# Substitutions in a nanobody against a Shewanella VCBS domain-containing protein

How does a binder grip a surface that mixes charged, polar and greasy groups? This site on a VCBS domain-containing protein from Shewanella has strands rich in serine and aspartate, alongside a methionine, a small nonpolar loop and a helical stretch. Covering its polar groups strips away their water, a cost the binder has to repay.

The binder is a 122-residue nanobody. All structures and binding effects described here are computed predictions, not measurements.

Target sequence: LAAGFSVDNSGWIYDIANSLVQFLAVGETITLSFDVTVDDGNGGTDTDTVTVTITGTNDAPVLSIDMSGAVTEDVDVVAGMLSDSGVLSFTDVDINDSHSVGSSYNGDVLWSGGALDQATQDALAAGFSVDNSGWSYDIANSLVQFLAVGETITLSFDVTVDDGNGGTDTDTVTVTITGTNDAPVLSID

Starting nanobody: ELQLVESGGGLVQAGGSLTVSCAASGRTSGIHAMAWSRQAPGKERELVAGIARDGYTFYADTVKGRFTISRDNAKNTLYLQMNSLKPEDTAMYYCAAAGSRGRGGRGSEAYWGQGTQVTVSG

Co-folded model of the target and the binder:
Amino acid sequence: LAAGFSVDNSGWIYDIANSLVQFLAVGETITLSFDVTVDDGNGGTDTDTVTVTITGTNDAPVLSIDMSGAVTEDVDVVAGMLSDSGVLSFTDVDINDSHSVGSSYNGDVLWSGGALDQATQDALAAGFSVDNSGWSYDIANSLVQFLAVGETITLSFDVTVDDGNGGTDTDTVTVTITGTNDAPVLSID
Amino acid sequence: ELQLVESGGGLVQAGGSLTVSCAASGRTSGIHAMAWSRQAPGKERELVAGIARDGYTFYADTVKGRFTISRDNAKNTLYLQMNSLKPEDTAMYYCAAAGSRGRGGRGSEAYWGQGTQVTVSG
Repeated sequence: LAAGFSVDNSGWIYDIANSLVQFLAVGETITLSFDVTVDDGNGGTDTDTVTVTITGTNDAPVLSIDMSGAVTEDVDVVAGMLSDSGVLSFTDVDINDSHSVGSSYNGDVLWSGGALDQATQDALAAGFSVDNSGWSYDIANSLVQFLAVGETITLSFDVTVDDGNGGTDTDTVTVTITGTNDAPVLSID
Repeated sequence: ELQLVESGGGLVQAGGSLTVSCAASGRTSGIHAMAWSRQAPGKERELVAGIARDGYTFYADTVKGRFTISRDNAKNTLYLQMNSLKPEDTAMYYCAAAGSRGRGGRGSEAYWGQGTQVTVSG
């Protein structure tokens, strides 16, 4: 570990092979101190202490995911539901890790036709779910009957795989909801 | 292959209660949403209630407060508890599921049961 320290007239470098410190758990540290002596060329010397702290890390998993979902009002409706799904997978060089997958809505819902009330925003966001093999998006078709032809609603979700040891990877899934040729009659509420 | 079988339909007096159920069998691991739909004579199918994988539920306005959807994931069975039944609730009730495709596939597939009849007499 000490062999990784070097000094020249412009500064110092500490550089070691990662494999030498892999025994550190996440958050464990090794602290090394080096006395650096500078000679001024006139018989004088000055010594300062450089402290190097090595902190253990974990190899993060690598997430691969279908990043786009899409449903279209009145198209492929299943018992009144609009549904889509995609796959996800991940790899991790630390084969002993236990993995979990979660999601978080980004609060970014956007309707091309205007503003959405909060209840509609919440219902649209609640349709996204994920597990270790994939994601799904499921909403009531009636929720989006107000969309005119060519209007869209978009919202996005961050999906994170977590190895339980501080390693994570995150990708974003964007869901697009597209309107059809007839807007519903708004007088029904 | 995924199969859905409804049961529990029958004749009930107005104001009464009935539970219908839907047993899923076969490839159930890909199901991410289930729903009850109904079709009265001469009308189009309409959503009654749906439930997503994480338990989020949604209902038609005509049944809110009277019907409750639930799912037993261990038994792969969907339920609809129907209270305060009205003659207007008379319909064939269909179970439906949205399922993920098999390995490597993207998108969702639709599955339907054959339906169970509910008749509400006034």

Numbering runs sequentially along each chain and follows no antibody scheme. Each candidate is made from, and compared with, the template, meaning the best design so far. Substitutions are always in the nanobody, whose binding loops are CDR1, CDR2 and CDR3.

Candidate 1. In CDR2, Arg53 forms a salt bridge with target Asp131, and Tyr56 rests against target Ala126. What does R53Y+Y56F do to binding? Prediction: It weakens binding. The model cannot place this variant reliably. Losing the charge pair is a plausible cause, although the hydroxyl at position 56 disappears too.

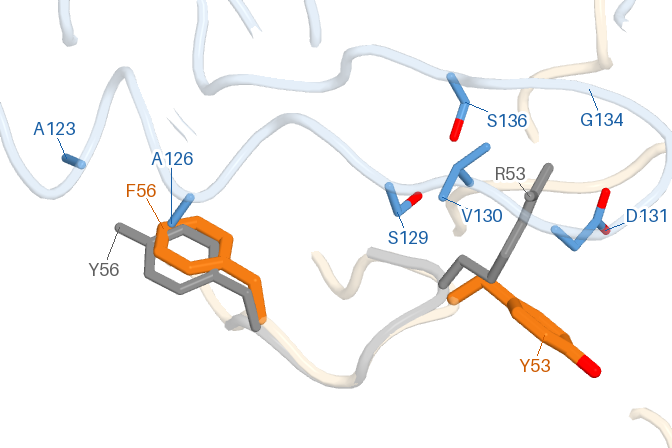
R53Y+Y56F overlaid on the template's pose, with old side chains gray, new ones orange, and target residues, including Ala126, Ser129 and Asp131, blue. The close-ups each come from a single predicted structure, whose polar contacts are dashed; the text follows the consensus of the predictions, so the two can differ.

Candidate 2. Tyr56 touches target Ala126, while Gly107 in CDR3 hydrogen-bonds through its backbone to target Ser85. Is Y56W+G107D worth pursuing for binding? Prediction: No, it binds worse. No dependable binding geometry emerges. Aspartate may restrict the backbone or be repelled by this acidic surface, and the larger ring could also contribute.

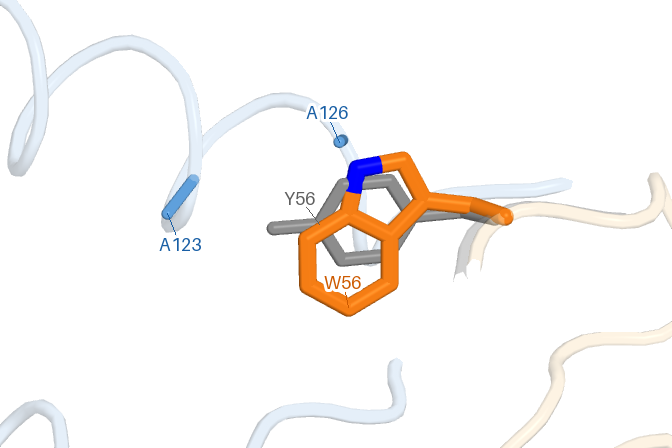
Y56W overlaid on the template's pose, near target Ala123 and Ala126.

Candidate 3. Ala33 in CDR1 sits against target Met81 and Asp138, and Ala97 in CDR3 grazes target Val78. Is complex formation favoured or disfavoured by A33L+A97V? Prediction: Disfavoured. The new contacts are uncertain. Both substitutions replace a methyl group with a branched side chain, so crowding is a reasonable guess.

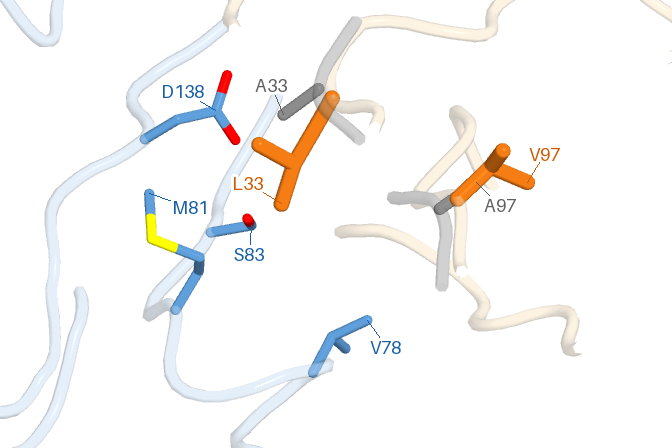
A33L+A97V with target Val78, Met81, Ser83 and Asp138.

Candidate 4. His32 in CDR1 lies against target Ser136 and hydrogen-bonds to Asp138, while Tyr56 meets target Ala126. Does H32E+Y56F gain or lose affinity compared with the template? Prediction: It loses affinity. The modelled complex is unreliable, but glutamate would put a negative charge beside target Asp138, possibly turning a hydrogen bond into repulsion.

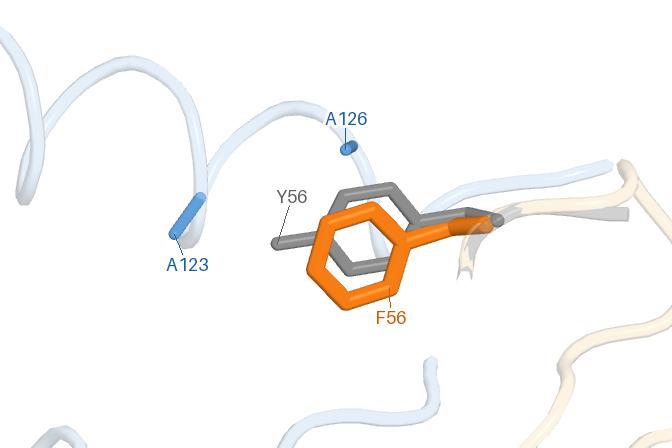
Y56F overlaid on the template's pose, beside target Ala123 and Ala126.

Candidate 5. Ala33 contacts target Met81 and Asp138, and Ser108 in CDR3 touches target Ser83 and hydrogen-bonds to Ser85. Would one anticipate A33R+S108R to bind less well than the template? Prediction: Yes, weaker binding is anticipated. The variant finds no clear placement. Positive charge generally suits an acidic target, but arginine may be too long where small residues approach so closely.

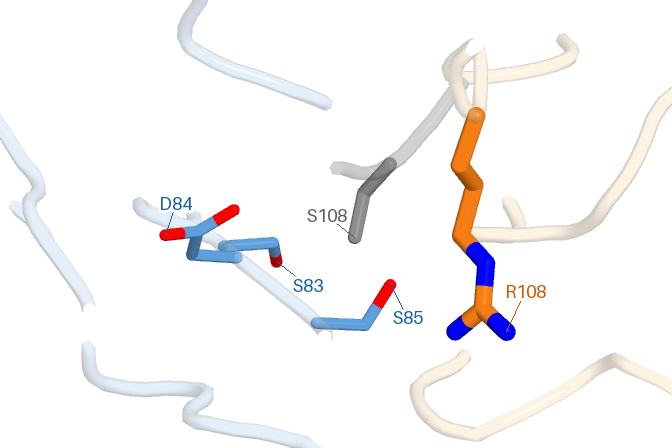
S108R overlaid on the template's pose, near target Ser83, Asp84 and Ser85.

Candidate 6. Ala33 adjoins target Met81 and Asp138, and Asp54 in CDR2 leans on target Ser129. Which label fits A33R+D54I: beneficial, detrimental or neutral? Prediction: Detrimental. Where the new side chains settle is unresolved. Arginine may again crowd position 33, while isoleucine offers no polar group to the neighbouring serine.

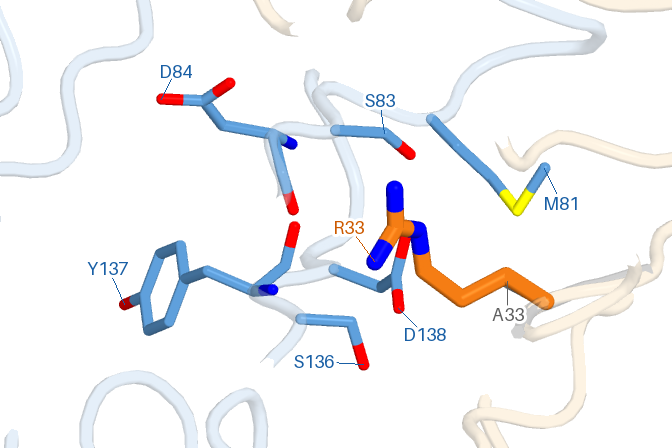
A33R overlaid on the template's pose, with target residues including Met81, Ser83 and Asp138.

Candidate 7. Phe58 in CDR2 nestles against target Met81, Ile139 and Ala140, and the Gly107 backbone bonds to target Ser85. What does F58W+G107N do to binding? Prediction: It weakens binding. No trustworthy arrangement results. Tryptophan may overfill the nonpolar patch, or asparagine may resist a backbone shape that glycine adopts easily.

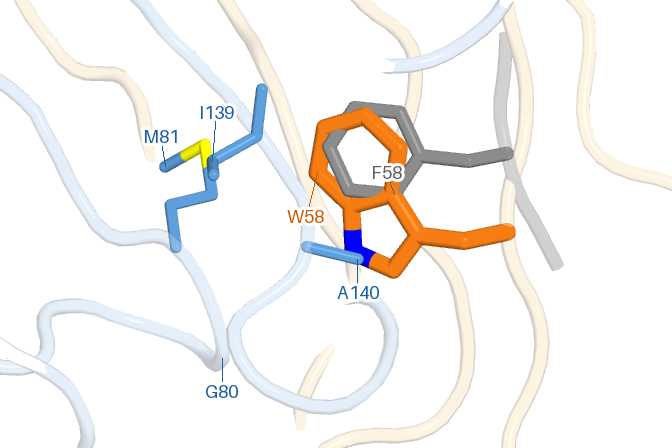
F58W with target Gly80, Met81, Ile139 and Ala140.

Candidate 8. Ala33 touches target Met81 and Asp138. Arg106 in CDR3 contacts target Asp66, hydrogen-bonds to the Ser68 backbone and forms a salt bridge with Asp84. Is A33M+R106Y worth pursuing for binding? Prediction: No, it binds worse. Its position on the target is uncertain. Tyrosine cannot supply the salt bridge and methionine adds bulk, so either could be responsible.

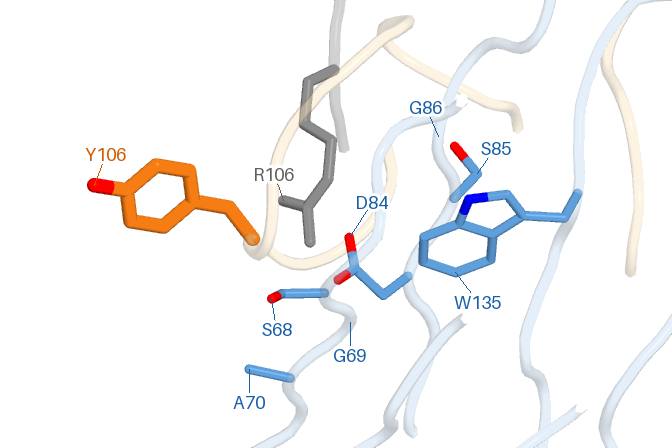
R106Y overlaid on the template's pose, with target residues including Ser68, Asp84 and Ser85.

Candidate 9. Arg53 pairs with target Asp131, and Ser108 touches target Ser83 while hydrogen-bonding to Ser85. Is complex formation favoured or disfavoured by R53N+S108K? Prediction: Disfavoured. The contacts cannot be read reliably. Net charge is unchanged, which suggests that the placement of charges and hydrogen-bonding groups matters beyond their total.

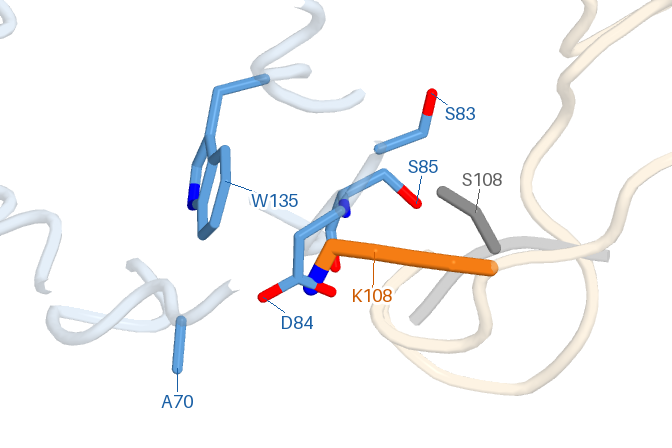
S108K overlaid on the template's pose, with target residues including Ser83, Asp84 and Ser85.

Candidate 10. Ala33 rests on target Met81 and Asp138, whereas Gly105 in CDR3 only brushes target Val87. Does A33S+G105L gain or lose affinity relative to the template? Prediction: It loses affinity. The model settles on no convincing complex. Serine may suit the methionine less well than alanine does, or leucine may alter the shape of CDR3.

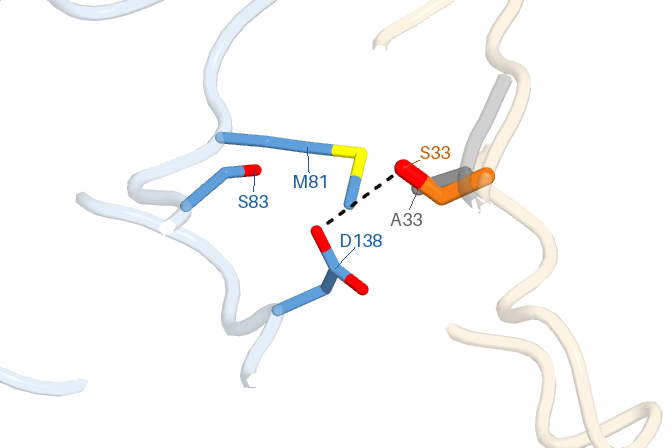
A33S with target Met81, Ser83 and Asp138.

Candidate 11. Phe58 covers target Met81, Ile139 and Ala140, and Gly107 bonds through its backbone to target Ser85. Would one anticipate F58W+G107Q to bind less well than the template? Prediction: Yes, weaker binding is anticipated. The geometry stays in doubt. Aspartate, asparagine and glutamine at position 107 all accompany losses, hinting at a need for glycine, though each comes with a new tryptophan elsewhere.

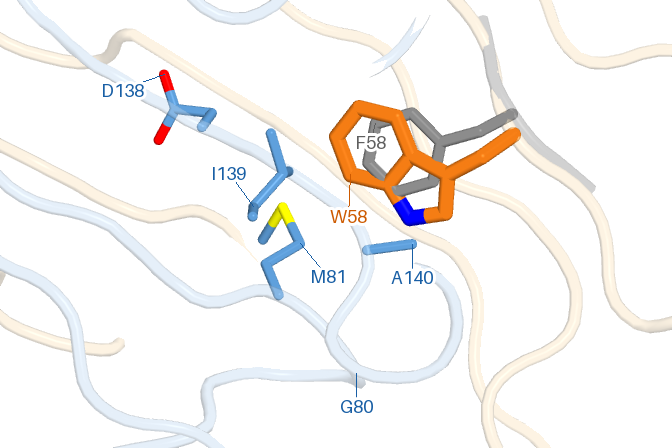
F58W among target residues including Met81, Asp138, Ile139 and Ala140.

Candidate 12. Arg53 makes a salt bridge to target Asp131, and the Gly107 backbone engages target Ser85. Is R53H+G107N beneficial, detrimental or neutral? Prediction: Detrimental. No binding mode is well supported. Histidine is shorter than arginine and mostly uncharged at neutral pH, so it probably gives up the salt bridge, and the lost glycine may add to the cost.

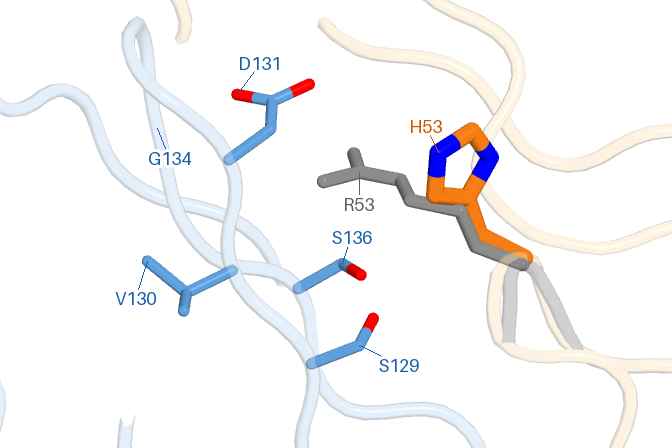
R53H overlaid on the template's pose, with target residues including Ser129, Asp131 and Ser136.

Candidate 13. Tyr56 lies on target Ala126, and Gly105 makes glancing contact with target Val87. What does Y56F+G105S do to binding? Prediction: It weakens binding. Even these modest changes leave the placement unreliable, and the template's contacts do not explain why.

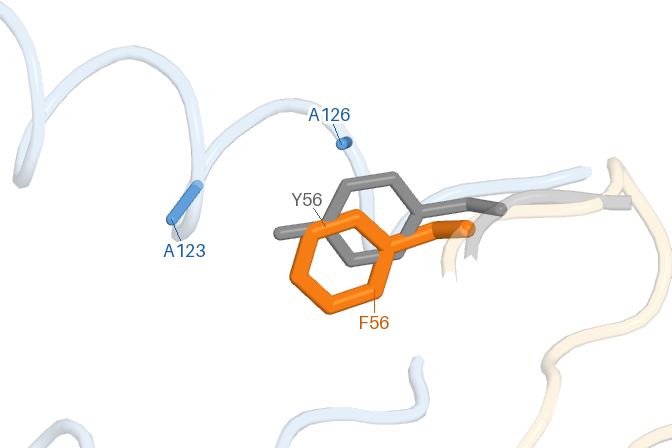
Y56F with target Ala123 and Ala126.

Candidate 14. Ala97 skims target Val78, while Arg106 engages target Asp66, Ser68 and Asp84. Is A97V+R106Y worth pursuing for binding? Prediction: No, it binds worse. The new interface is undefined. Removing the charge that pairs with target Asp84 would explain both this result and candidate 8, but A97V also appears in an earlier loss.

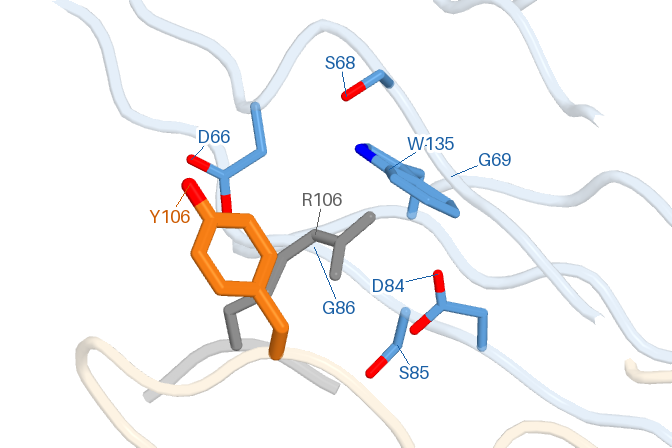
R106Y among target residues including Asp66, Ser68 and Asp84.

Candidate 15. Phe58 contacts target Met81, Ile139 and Ala140, and Ala97 just reaches target Val78. Is complex formation favoured or disfavoured by F58M+A97R? Prediction: Disfavoured. The variant cannot be positioned with confidence, and the starting design remains the template. Flexible methionine may cover the patch less well than a flat ring, or arginine may lack room.

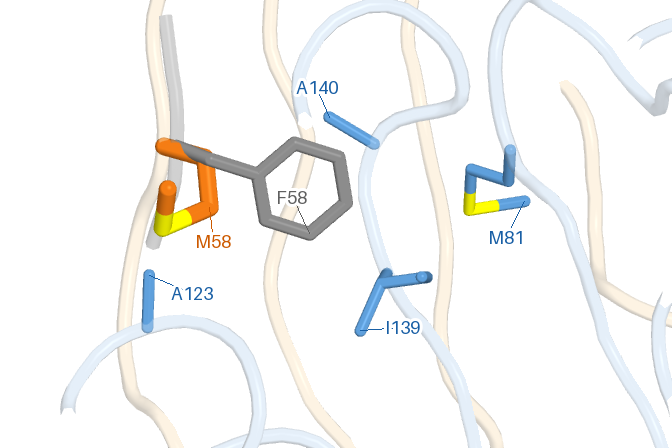
F58M overlaid on the template's pose, near target Met81, Ala123, Ile139 and Ala140.

Candidate 16. Ala52 in CDR2 has no lasting contact with the target, and Ala98 in CDR3 only grazes target Met81, Ser83 and Asp138. Does A52L+A98I gain or lose affinity compared with the template? Prediction: It gains affinity by a large margin, and both substitutions enter the template. Leu52 now reaches target Gly127 and Asp138, and Ile98 presses against target Val78, Ala79 and Met81. Binder Arg53 adds hydrogen bonds to target Ser129 and Ser136 and a contact with Val130. In exchange, binder Ala33 and Ala35 leave target Met81, and binder Ser37 leaves target Ala79. The larger nonpolar side chains probably fill gaps and shift how the nanobody sits, though their separate contributions are unknown.

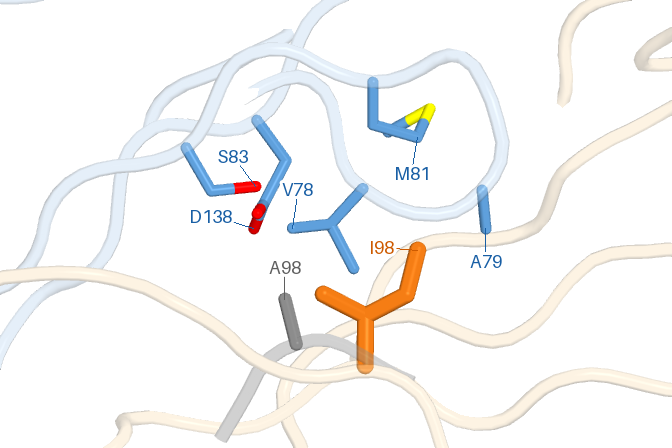
A98I with target Val78, Ala79, Met81, Ser83 and Asp138.

Candidate 17. Asp54 rests against target Ser129, and Gly99 in CDR3 makes no consistent target contact. Would one anticipate D54N+G99A to bind less well than the template? Prediction: No, one would anticipate better binding, and both substitutions are carried forward. Asn54 keeps the serine contact and hydrogen-bonds to the backbone of target Ala126 and Phe128, while Ala99 still lacks a steady partner. Binder Ala33 regains target Met81, and Arg53 bonds to the target's Ser129 backbone. Ile98 trades target Ala79 for Ser83, and binder Ser100 loses its hydrogen bond to target Ser85. A likely reason for the gain is that an amide can donate hydrogen bonds to backbone carbonyls, which a carboxylate cannot. Ala99 may also help by stiffening its loop.

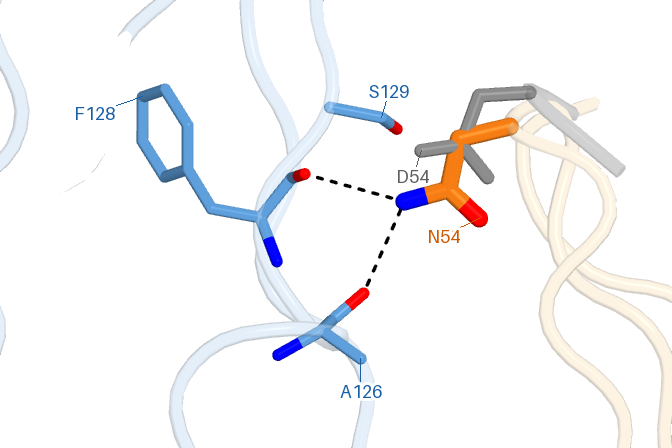
D54N with target Ala126, Phe128 and Ser129.

Candidate 18. His32 touches target Ser136 and hydrogen-bonds to Asp138. Arg53 now hydrogen-bonds to target Ser129 and Ser136, contacts Val130 and pairs with Asp131. Which label fits H32Y+R53L: beneficial, detrimental or neutral? Prediction: Detrimental, so the template stays. Tyr32 lies against target Ser85 and Ser136, and Leu53 against target Ser129 and Asp131, but neither keeps the old polar bonds. Binder Ala33 and Leu52 lose target Asp138, and Ile98 loses target Ser83. Asn54 gains hydrogen bonding to target Ser129, apparently too little to compensate. Simple contact seems a poor replacement for matched polar partners here.

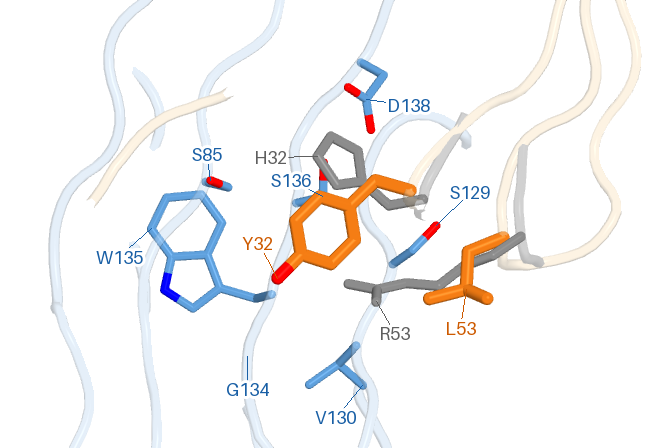
H32Y+R53L among target residues including Ser85, Ser129, Ser136 and Asp138.

The best design overall is candidate 17, which carries A52L+D54N+A98I+G99A. It is predicted to bind far better than the starting design, and its interface is modelled with confidence.

Final nanobody: ELQLVESGGGLVQAGGSLTVSCAASGRTSGIHAMAWSRQAPGKERELVAGILRNGYTFYADTVKGRFTISRDNAKNTLYLQMNSLKPEDTAMYYCAAIASRGRGGRGSEAYWGQGTQVTVSG

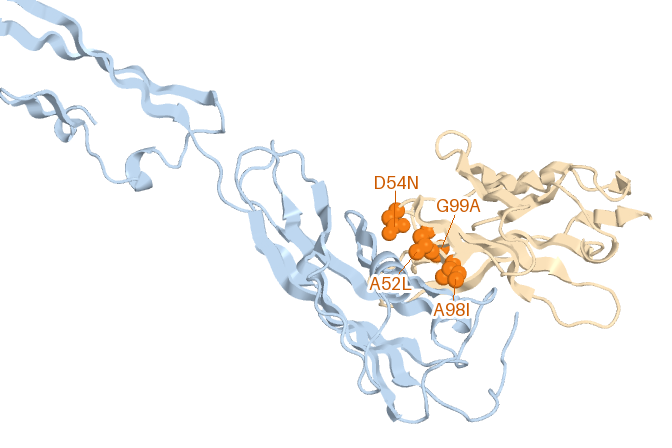
The whole final complex, with the target pale blue, the binder pale orange and the side chains that differ from the start as orange spheres.

What does this target want from a binder? The predictions favour larger nonpolar side chains where alanine falls short of the surface: leucine at binder position 52, against target Gly127 and Asp138, and isoleucine at 98, against target Val78 and Met81. They also favour keeping Phe58 on target Met81 and Ala140, and Tyr56 on the target's helical Ala123 and Ala126. Binder Leu47, Ala110 and Trp112 cover the target loop from Val78 to Gly80, although no candidate tests them.

On the polar surface, the predictions favour specific partners. Binder Arg53 and Arg106 pair with target Asp131 and Asp84 respectively, His32 hydrogen-bonds to target Asp138, and a neutral amide at position 54 engages the target backbone. Small residues appear to suit the close approaches, with Ala33 beside target Met81, and Gly107 and Ser108 at target Ser85.

The predictions argue against removing those arginines, adding negative charge at binder positions 32 or 107, or putting bulk at 33, 107 or 108, even when it brings positive charge. Because every candidate changes two residues together, each of these single-position preferences remains an inference.